Student: What chemical problem does this target, an OmpR/PhoB-type domain-containing protein from Actinomycetes, pose for a nanobody?

Tutor: The site spans helices and strands and is rich in arginine, with an aspartate and small nonpolar side chains in between. A binder has to cover that surface while compensating the charged groups for the water they lose. All the structures and effects we discuss come from computation, and none from experiment.

Student: The target sequence is: MHAVATVGRAKEAVGTPDAAGTLRAGGVVMDLGRRRARADGREVVLTATEFDLLSALLRRPGLVHSRERLLSQVWGHTAAAGTRTVDVHVAQVRAKLGDASPIRTVRGVGYTADA

The starting nanobody is: EVQLVESGGGLVQPGGSLRLSCAASGFTFGIIESGWFRQAPGQEREFVAWISDEDGETYYSDSAKGRFTISRDNAKNTVYLQMNSLKPEDTGVYFCAKDVWDLRTKLGYMSWGQGTQVTVSS

The two are predicted to dock like this:
Amino acid sequence: MHAVATVGRAKEAVGTPDAAGTLRAGGVVMDLGRRRARADGREVVLTATEFDLLSALLRRPGLVHSRERLLSQVWGHTAAAGTRTVDVHVAQVRAKLGDASPIRTVRGVGYTADA
Amino acid sequence: EVQLVESGGGLVQPGGSLRLSCAASGFTFGIIESGWFRQAPGQEREFVAWISDEDGETYYSDSAKGRFTISRDNAKNTVYLQMNSLKPEDTGVYFCAKDVWDLRTKLGYMSWGQGTQVTVSS
């Protein structure tokens, strides 16, 4: 990558948004500016919370996010919501993405997205 | 590879009941959670009910609360959905889903059944 061409943006690694604000993981593409998602070319309708959850995972592929961290990051600081809210939303996102879903469960810890 | 086999769908009149079952078979080292989703024609697959296979904690969609009950039999790797007071809007294909833990990779992934048709109509 040309050094000047990379000024002002993160490396072109998986999980880092490109200059147009797009996250990619396999067949999943997220347009962060327009808040739109596609899976294998099909538009996927995500709620605001589902979009935020998926983007949090895709920004750092391979990084394991605890349920508590995801709850804080996506729902804010509310212990009253409970970490099972994260599980249900992850299941719904997986359902909407279908076979294209990059989301993996790390038993007893939380969730990660495939690199 | 885990395979999920659903049963119990069918045609029922409004107000009726159905019991869905989903048994997992194959090489599995653990099932973390199980649940049911449904899909009406032209719509996205939507959450219905979810259960932790480890501690039995349950979650339901607003439309399922009070009418549907999810339960499990861990010895048979089976999850059930008891559906009472069925309405025409419950019509759709019901899919079993299980978050399955793979000992080799140490990761869970979602596995899906083929779906069973539920039709609520007079």

Numbering runs sequentially along each chain, with no antibody scheme. The first step is Tyr59Trp, in the binder's CDR2 loop. What happens?

Tutor: Predicted affinity is lower. Tyr59 rests against the target's Arg84 and Val88, and the larger indole may not fit there. That is only an inference, since the variant has no reliable modelled pose. The starting design remains the template, meaning the best design so far, on which each step is made.

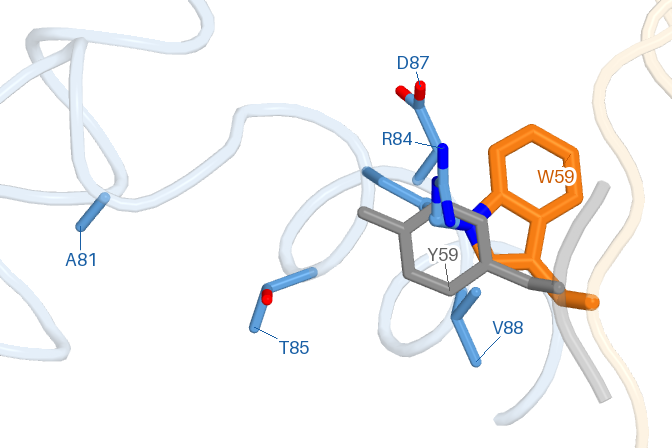
Tyr59Trp, with the old side chain in gray, the new one in orange, and target residues including Arg84, Asp87 and Val88 in blue. Throughout, dashed lines are the polar contacts of just the one model drawn; the text counts only contacts that most of the models share.

Student: What about Glu54Lys in CDR2 together with Leu107Phe in CDR3?

Tutor: The pair lowers predicted affinity, so neither is kept. In the template, Glu54 forms a salt bridge with target Arg107, and the binder's Leu107 lies against target Arg104. Lysine would plausibly turn attraction into repulsion, but the variant's placement is uncertain and either mutation could be responsible.

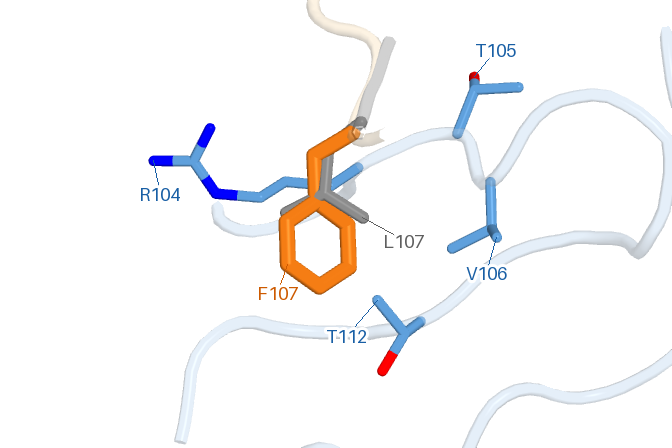
Leu107Phe beside target Arg104, Thr105 and Val106.

Student: How does Tyr109Arg, in CDR3, fare?

Tutor: It gives higher predicted affinity and becomes the template. The tyrosine leans on target Arg104, and the arginine does the same while bringing like charges close together. These contacts don't explain the gain.

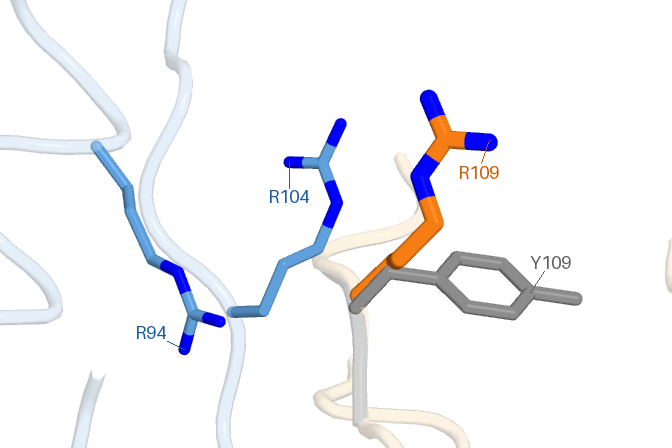
Tyr109Arg with target Arg94 and Arg104.

Student: And Lys106Gly, in the same loop?

Tutor: Predicted affinity is about the same, so the template keeps its lysine. Lys106 only grazes target Thr105, Val106 and Arg107, and glycine makes no lasting contact. The binder's Phe37 also loses touch with target Gln92, apparently at little cost.

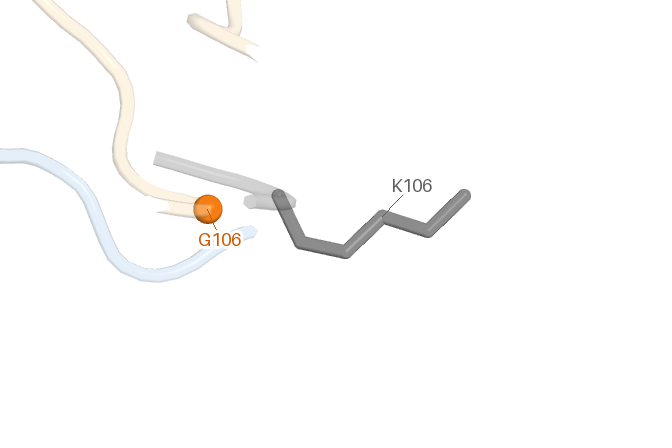
Lys106Gly, with no target residue near enough to draw.

Student: What does Asp99Leu, also in CDR3, do?

Tutor: Predicted affinity is far lower. Asp99 makes a salt bridge with target Arg94 and a hydrogen bond to target Thr105. Leucine has a similar branched shape but can form neither interaction, which may be why the variant finds no dependable pose.

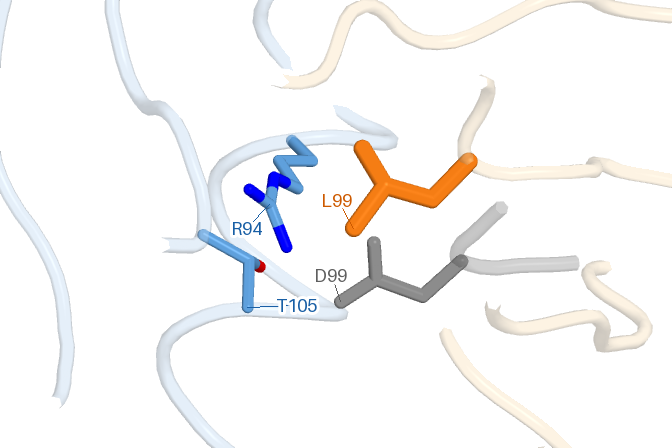
Asp99Leu with target Arg94 and Thr105.

Student: Suppose Asp99Pro is combined with Gly108Thr, further along CDR3?

Tutor: Again the predicted affinity is much lower, and the complex can't be modelled with confidence. Proline removes the carboxylate and constrains the loop. The binder's Gly108 uses its backbone to hydrogen-bond with target Arg94 and the backbone of target Thr105, a close approach that a side chain could obstruct. This step can't separate the two effects.

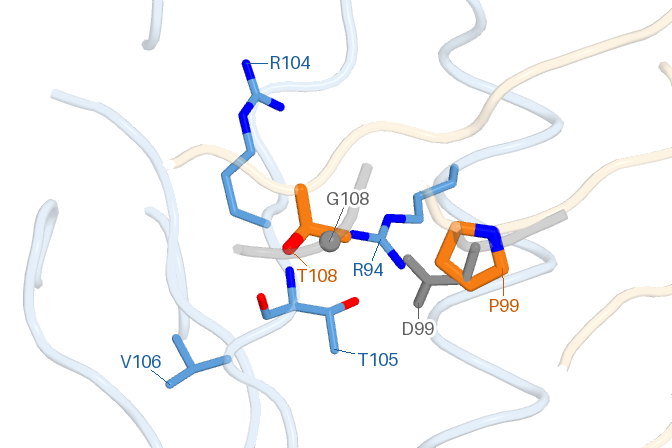
Asp99Pro and Gly108Thr laid onto the template's pose, near target Arg94, Arg104 and Thr105.

Student: What about Asp99Gln alone?

Tutor: That too leaves predicted affinity far lower, with no trustworthy pose. Glutamine can hydrogen-bond, but it is longer and neutral, so polarity alone seems insufficient beside target Arg94 and Thr105. Asp99 stays.

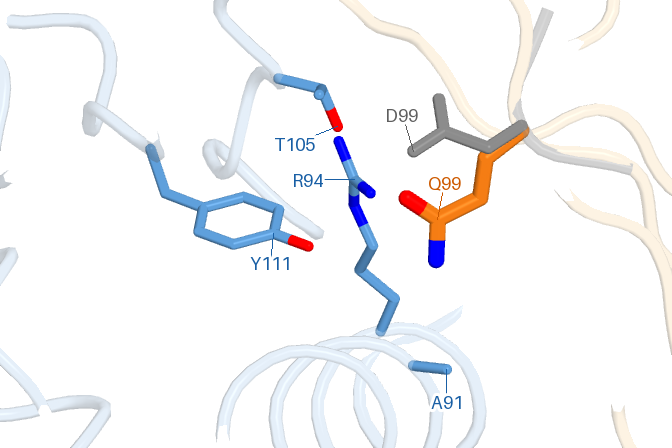
Asp99Gln laid onto the template's pose, with target Ala91, Arg94, Thr105 and Tyr111.

Student: The next step pairs Ser52Asp in CDR2 with Leu107Thr in CDR3. How does it compare?

Tutor: Predicted affinity is lower, and the template is unchanged. Ser52 hardly reaches target Arg84, whereas aspartate forms a salt bridge with it. Leu107 only brushes target Thr105 and Val106 in this template, while threonine sits against Arg104 and Thr105 and hydrogen-bonds to that arginine. The binder's Glu44 also meets target Lys96. The added contacts don't account for the loss, though stripping water from polar groups may cost more than the new bonds repay.

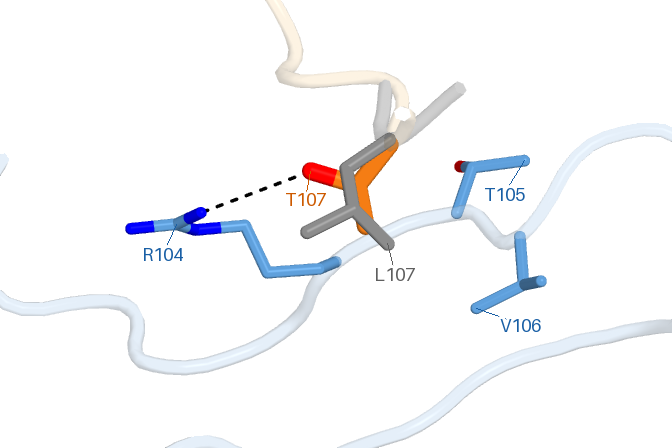
Leu107Thr beside target Arg104, Thr105 and Val106.

Student: What follows from Met110Phe in CDR3?

Tutor: Much lower predicted affinity. Met110 lies against Ala91 and Arg94 on a target helix. A flexible methionine can mould itself to such a surface where a rigid ring might clash, although the variant's pose is too uncertain to confirm this. Methionine is retained.

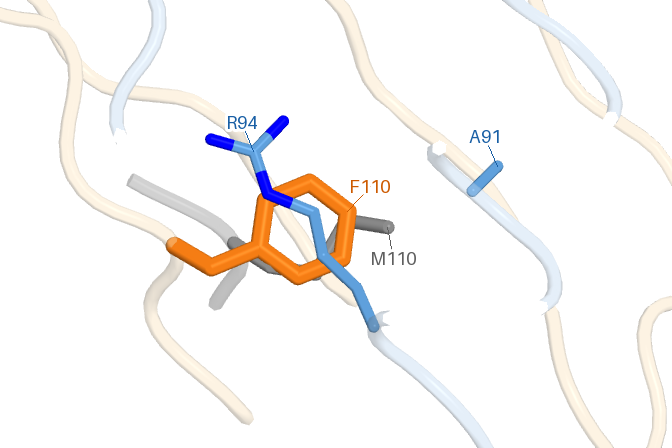
Met110Phe with target Ala91 and Arg94.

Student: And Gly30Asp with Ile32Leu, both in CDR1?

Tutor: Predicted affinity is far higher, and both mutations join Arg109 in the template. Gly30 has no steady partner, but aspartate forms a salt bridge with target Arg107. Leucine nestles against target Thr105 and Arg107, as isoleucine does. Elsewhere, the binder's Phe47 gains packing against target Gln92, and its Trp101 against target Val106. The new charge pair is an appealing explanation, but neither mutation is tested alone.

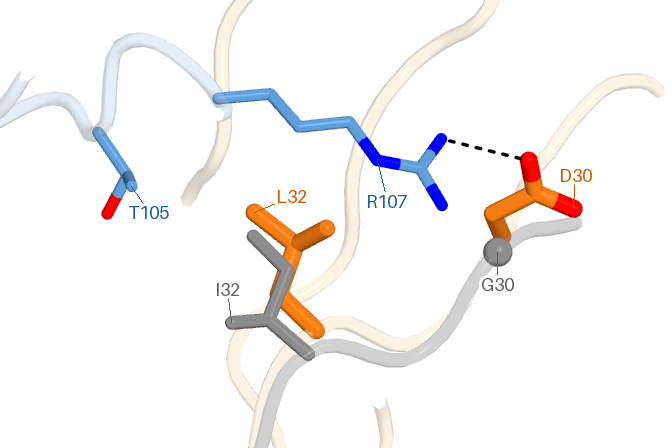
Gly30Asp and Ile32Leu with target Thr105 and Arg107.

Student: On this template, what does Asp99Glu do?

Tutor: It sends predicted affinity far lower, with no convincing pose, so aspartate remains. Glutamate keeps the charge but adds a methylene. Taken with leucine, proline and glutamine, this suggests that engaging target Arg94 and Thr105 takes both a negative charge and a short reach.

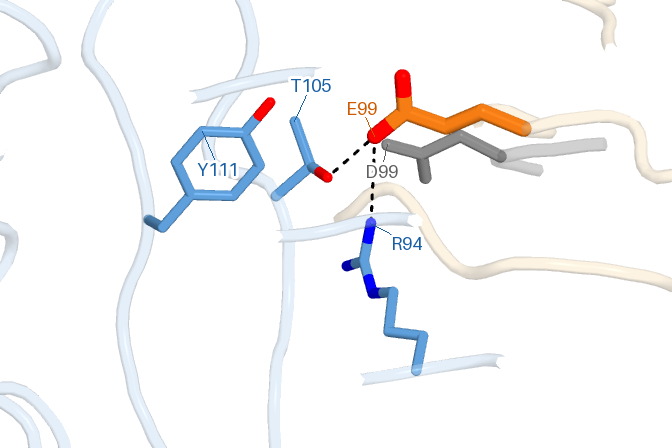
Asp99Glu with target Arg94, Thr105 and Tyr111.

Student: How about Leu32Tyr in CDR1?

Tutor: The variant has much lower predicted affinity, and leucine stays. Tyrosine still touches target Thr105 and Arg107, but the binder's Glu54 loses its salt bridge to Arg107, and its Glu33 loses packing with target Asp87. At target Gln92, packing by binder Phe47 gives way to backbone hydrogen bonds from binder Arg45 and Phe47. The larger ring seems to shift the wider interface.

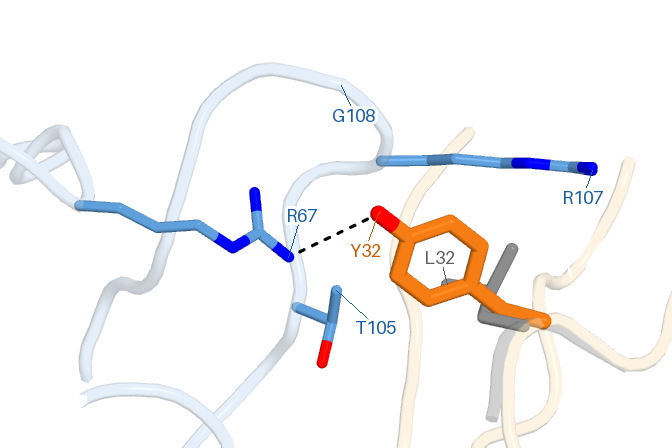
Leu32Tyr with target Arg67, Thr105 and Arg107.

Student: What if Asp30Gly in CDR1 comes with Gly108Val in CDR3?

Tutor: Predicted affinity ends up far lower, and neither is adopted. The first mutation removes a salt bridge to target Arg107, and the second puts a branched side chain where the binder's backbone bonds to target Arg94 and Thr105. Either could matter, and the variant can't be placed reliably.

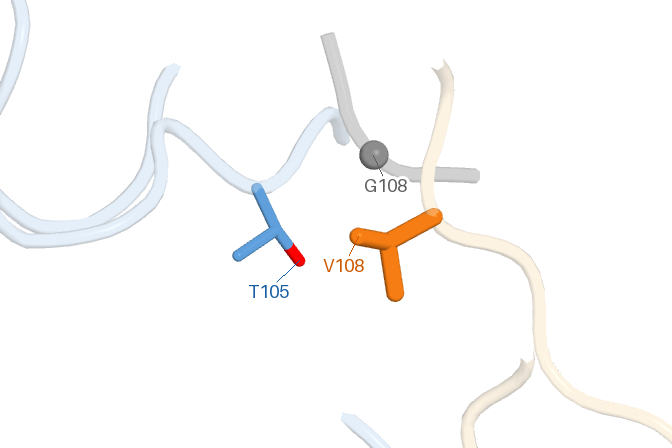
Gly108Val beside target Thr105.

Student: What is the effect of Glu33Gln in CDR1?

Tutor: Predicted affinity is higher, so Gln33 enters the template. Glu33 sits against target Asp87, putting negative charges side by side. Glutamine keeps that contact without the charge and hydrogen-bonds to target Tyr111, while the binder's Tyr59 gains a hydrogen bond to the backbone of target Arg84. Relief of repulsion probably helps: even on an arginine-rich surface, an acid has to suit its immediate neighbour.

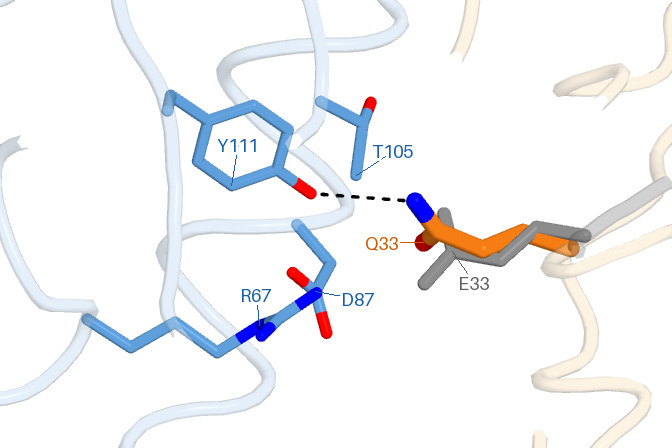
Glu33Gln with target Arg67, Asp87, Thr105 and Tyr111.

Student: And the same exchange in CDR2, Glu54Gln?

Tutor: Predicted affinity is essentially unchanged, and Glu54 stays. Its salt bridge to target Arg107 dwindles to a faint contact with glutamine. That bridge appears dispensable here, perhaps because the binder's Asp30 also pairs with the arginine.

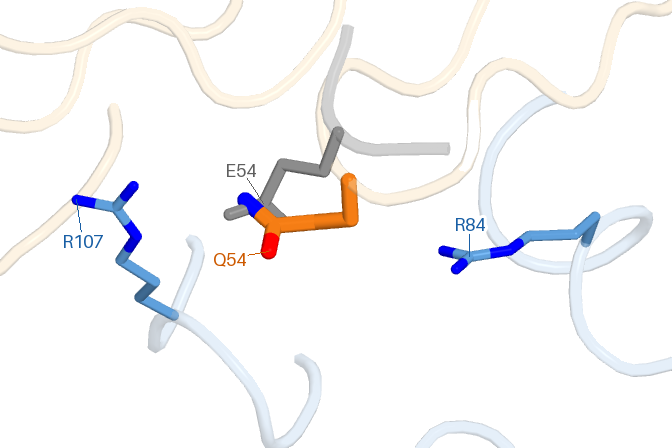
Glu54Gln with target Arg84 and Arg107.

Student: What happens with Gln33Gly, back in CDR1?

Tutor: It makes predicted affinity far lower, so glutamine is kept. Glycine gives up the contacts with target Asp87 and Tyr111. The binder's Trp50 also comes away from target Val88, and its Tyr59 loses the bond to the target's Arg84 backbone. At target Gln92, backbone hydrogen bonds from binder Arg45 and Phe47 again replace Phe47's packing. Removing the charge is evidently not enough, and the position seems to need a side chain that fills the space.

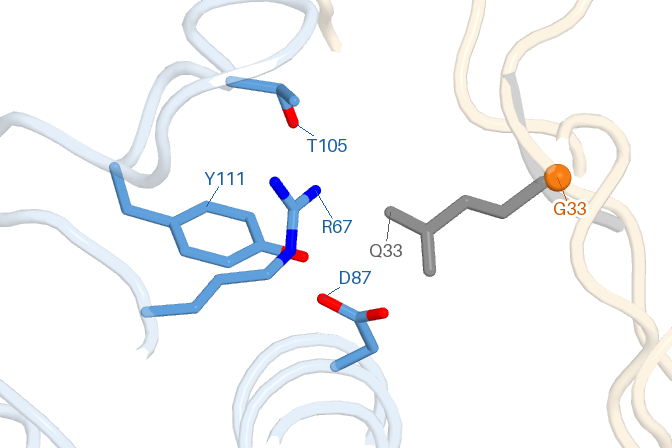
Gln33Gly with target Arg67, Asp87, Thr105 and Tyr111.

Student: How does Lys106Gly fare on the present template?

Tutor: Once more, predicted affinity holds about level, and the template stands. Lysine and glycine both merely skim target Thr105, and the binder's Trp101 loses its contact with target Val106 without evident penalty.

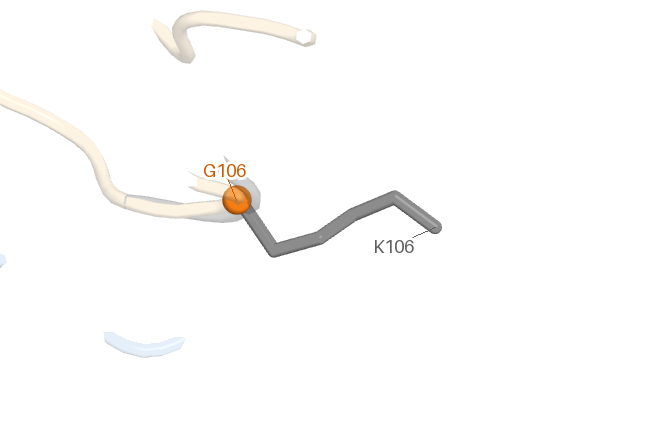
Lys106Gly, with no target residue close enough to show.

Student: Which design is best overall?

Tutor: The one carrying Gly30Asp, Ile32Leu, Glu33Gln and Tyr109Arg. Its predicted affinity is far higher than the starting design's, and its interface is modelled with confidence.

Its sequence is: EVQLVESGGGLVQPGGSLRLSCAASGFTFDILQSGWFRQAPGQEREFVAWISDEDGETYYSDSAKGRFTISRDNAKNTVYLQMNSLKPEDTGVYFCAKDVWDLRTKLGRMSWGQGTQVTVSS

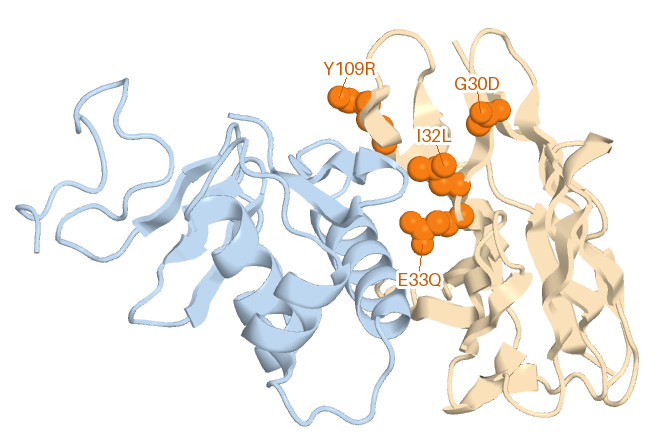
The whole final complex, with the target in pale blue, the binder in pale orange and the side chains that differ from the start as orange spheres.

Student: So what does this target want from a binder?

Tutor: In CDR3, the predictions favor a short acid, Asp99, facing target Arg94 and Thr105, and a flexible Met110 over target Ala91 and Arg94. They support keeping Gly108 for its backbone bonds, though it is only ever changed alongside another mutation. They prefer arginine to tyrosine at binder position 109 for unclear reasons, and accept lysine or glycine at 106.

In CDR1, they favor Asp30 and Leu32 together against target Arg107, and a neutral amide, Gln33, by target Asp87 and Tyr111. In CDR2, Tyr59 is preferred to tryptophan, and Glu54 can spare its charge. The binder's Asp55 and Glu57 pair with target Arg84, and its aromatic Phe37, Phe47, Trp50 and Trp112 cover the target helix from Val88 to Ala95, but no step tests those positions.

The predictions argue against replacing the binder's Asp99, putting aromatic rings at its positions 32 or 110, and having glutamate or glycine at 33. They also caution against assuming that extra salt bridges help: this site seems to reward charge where the side chain's length and neighbours suit it too.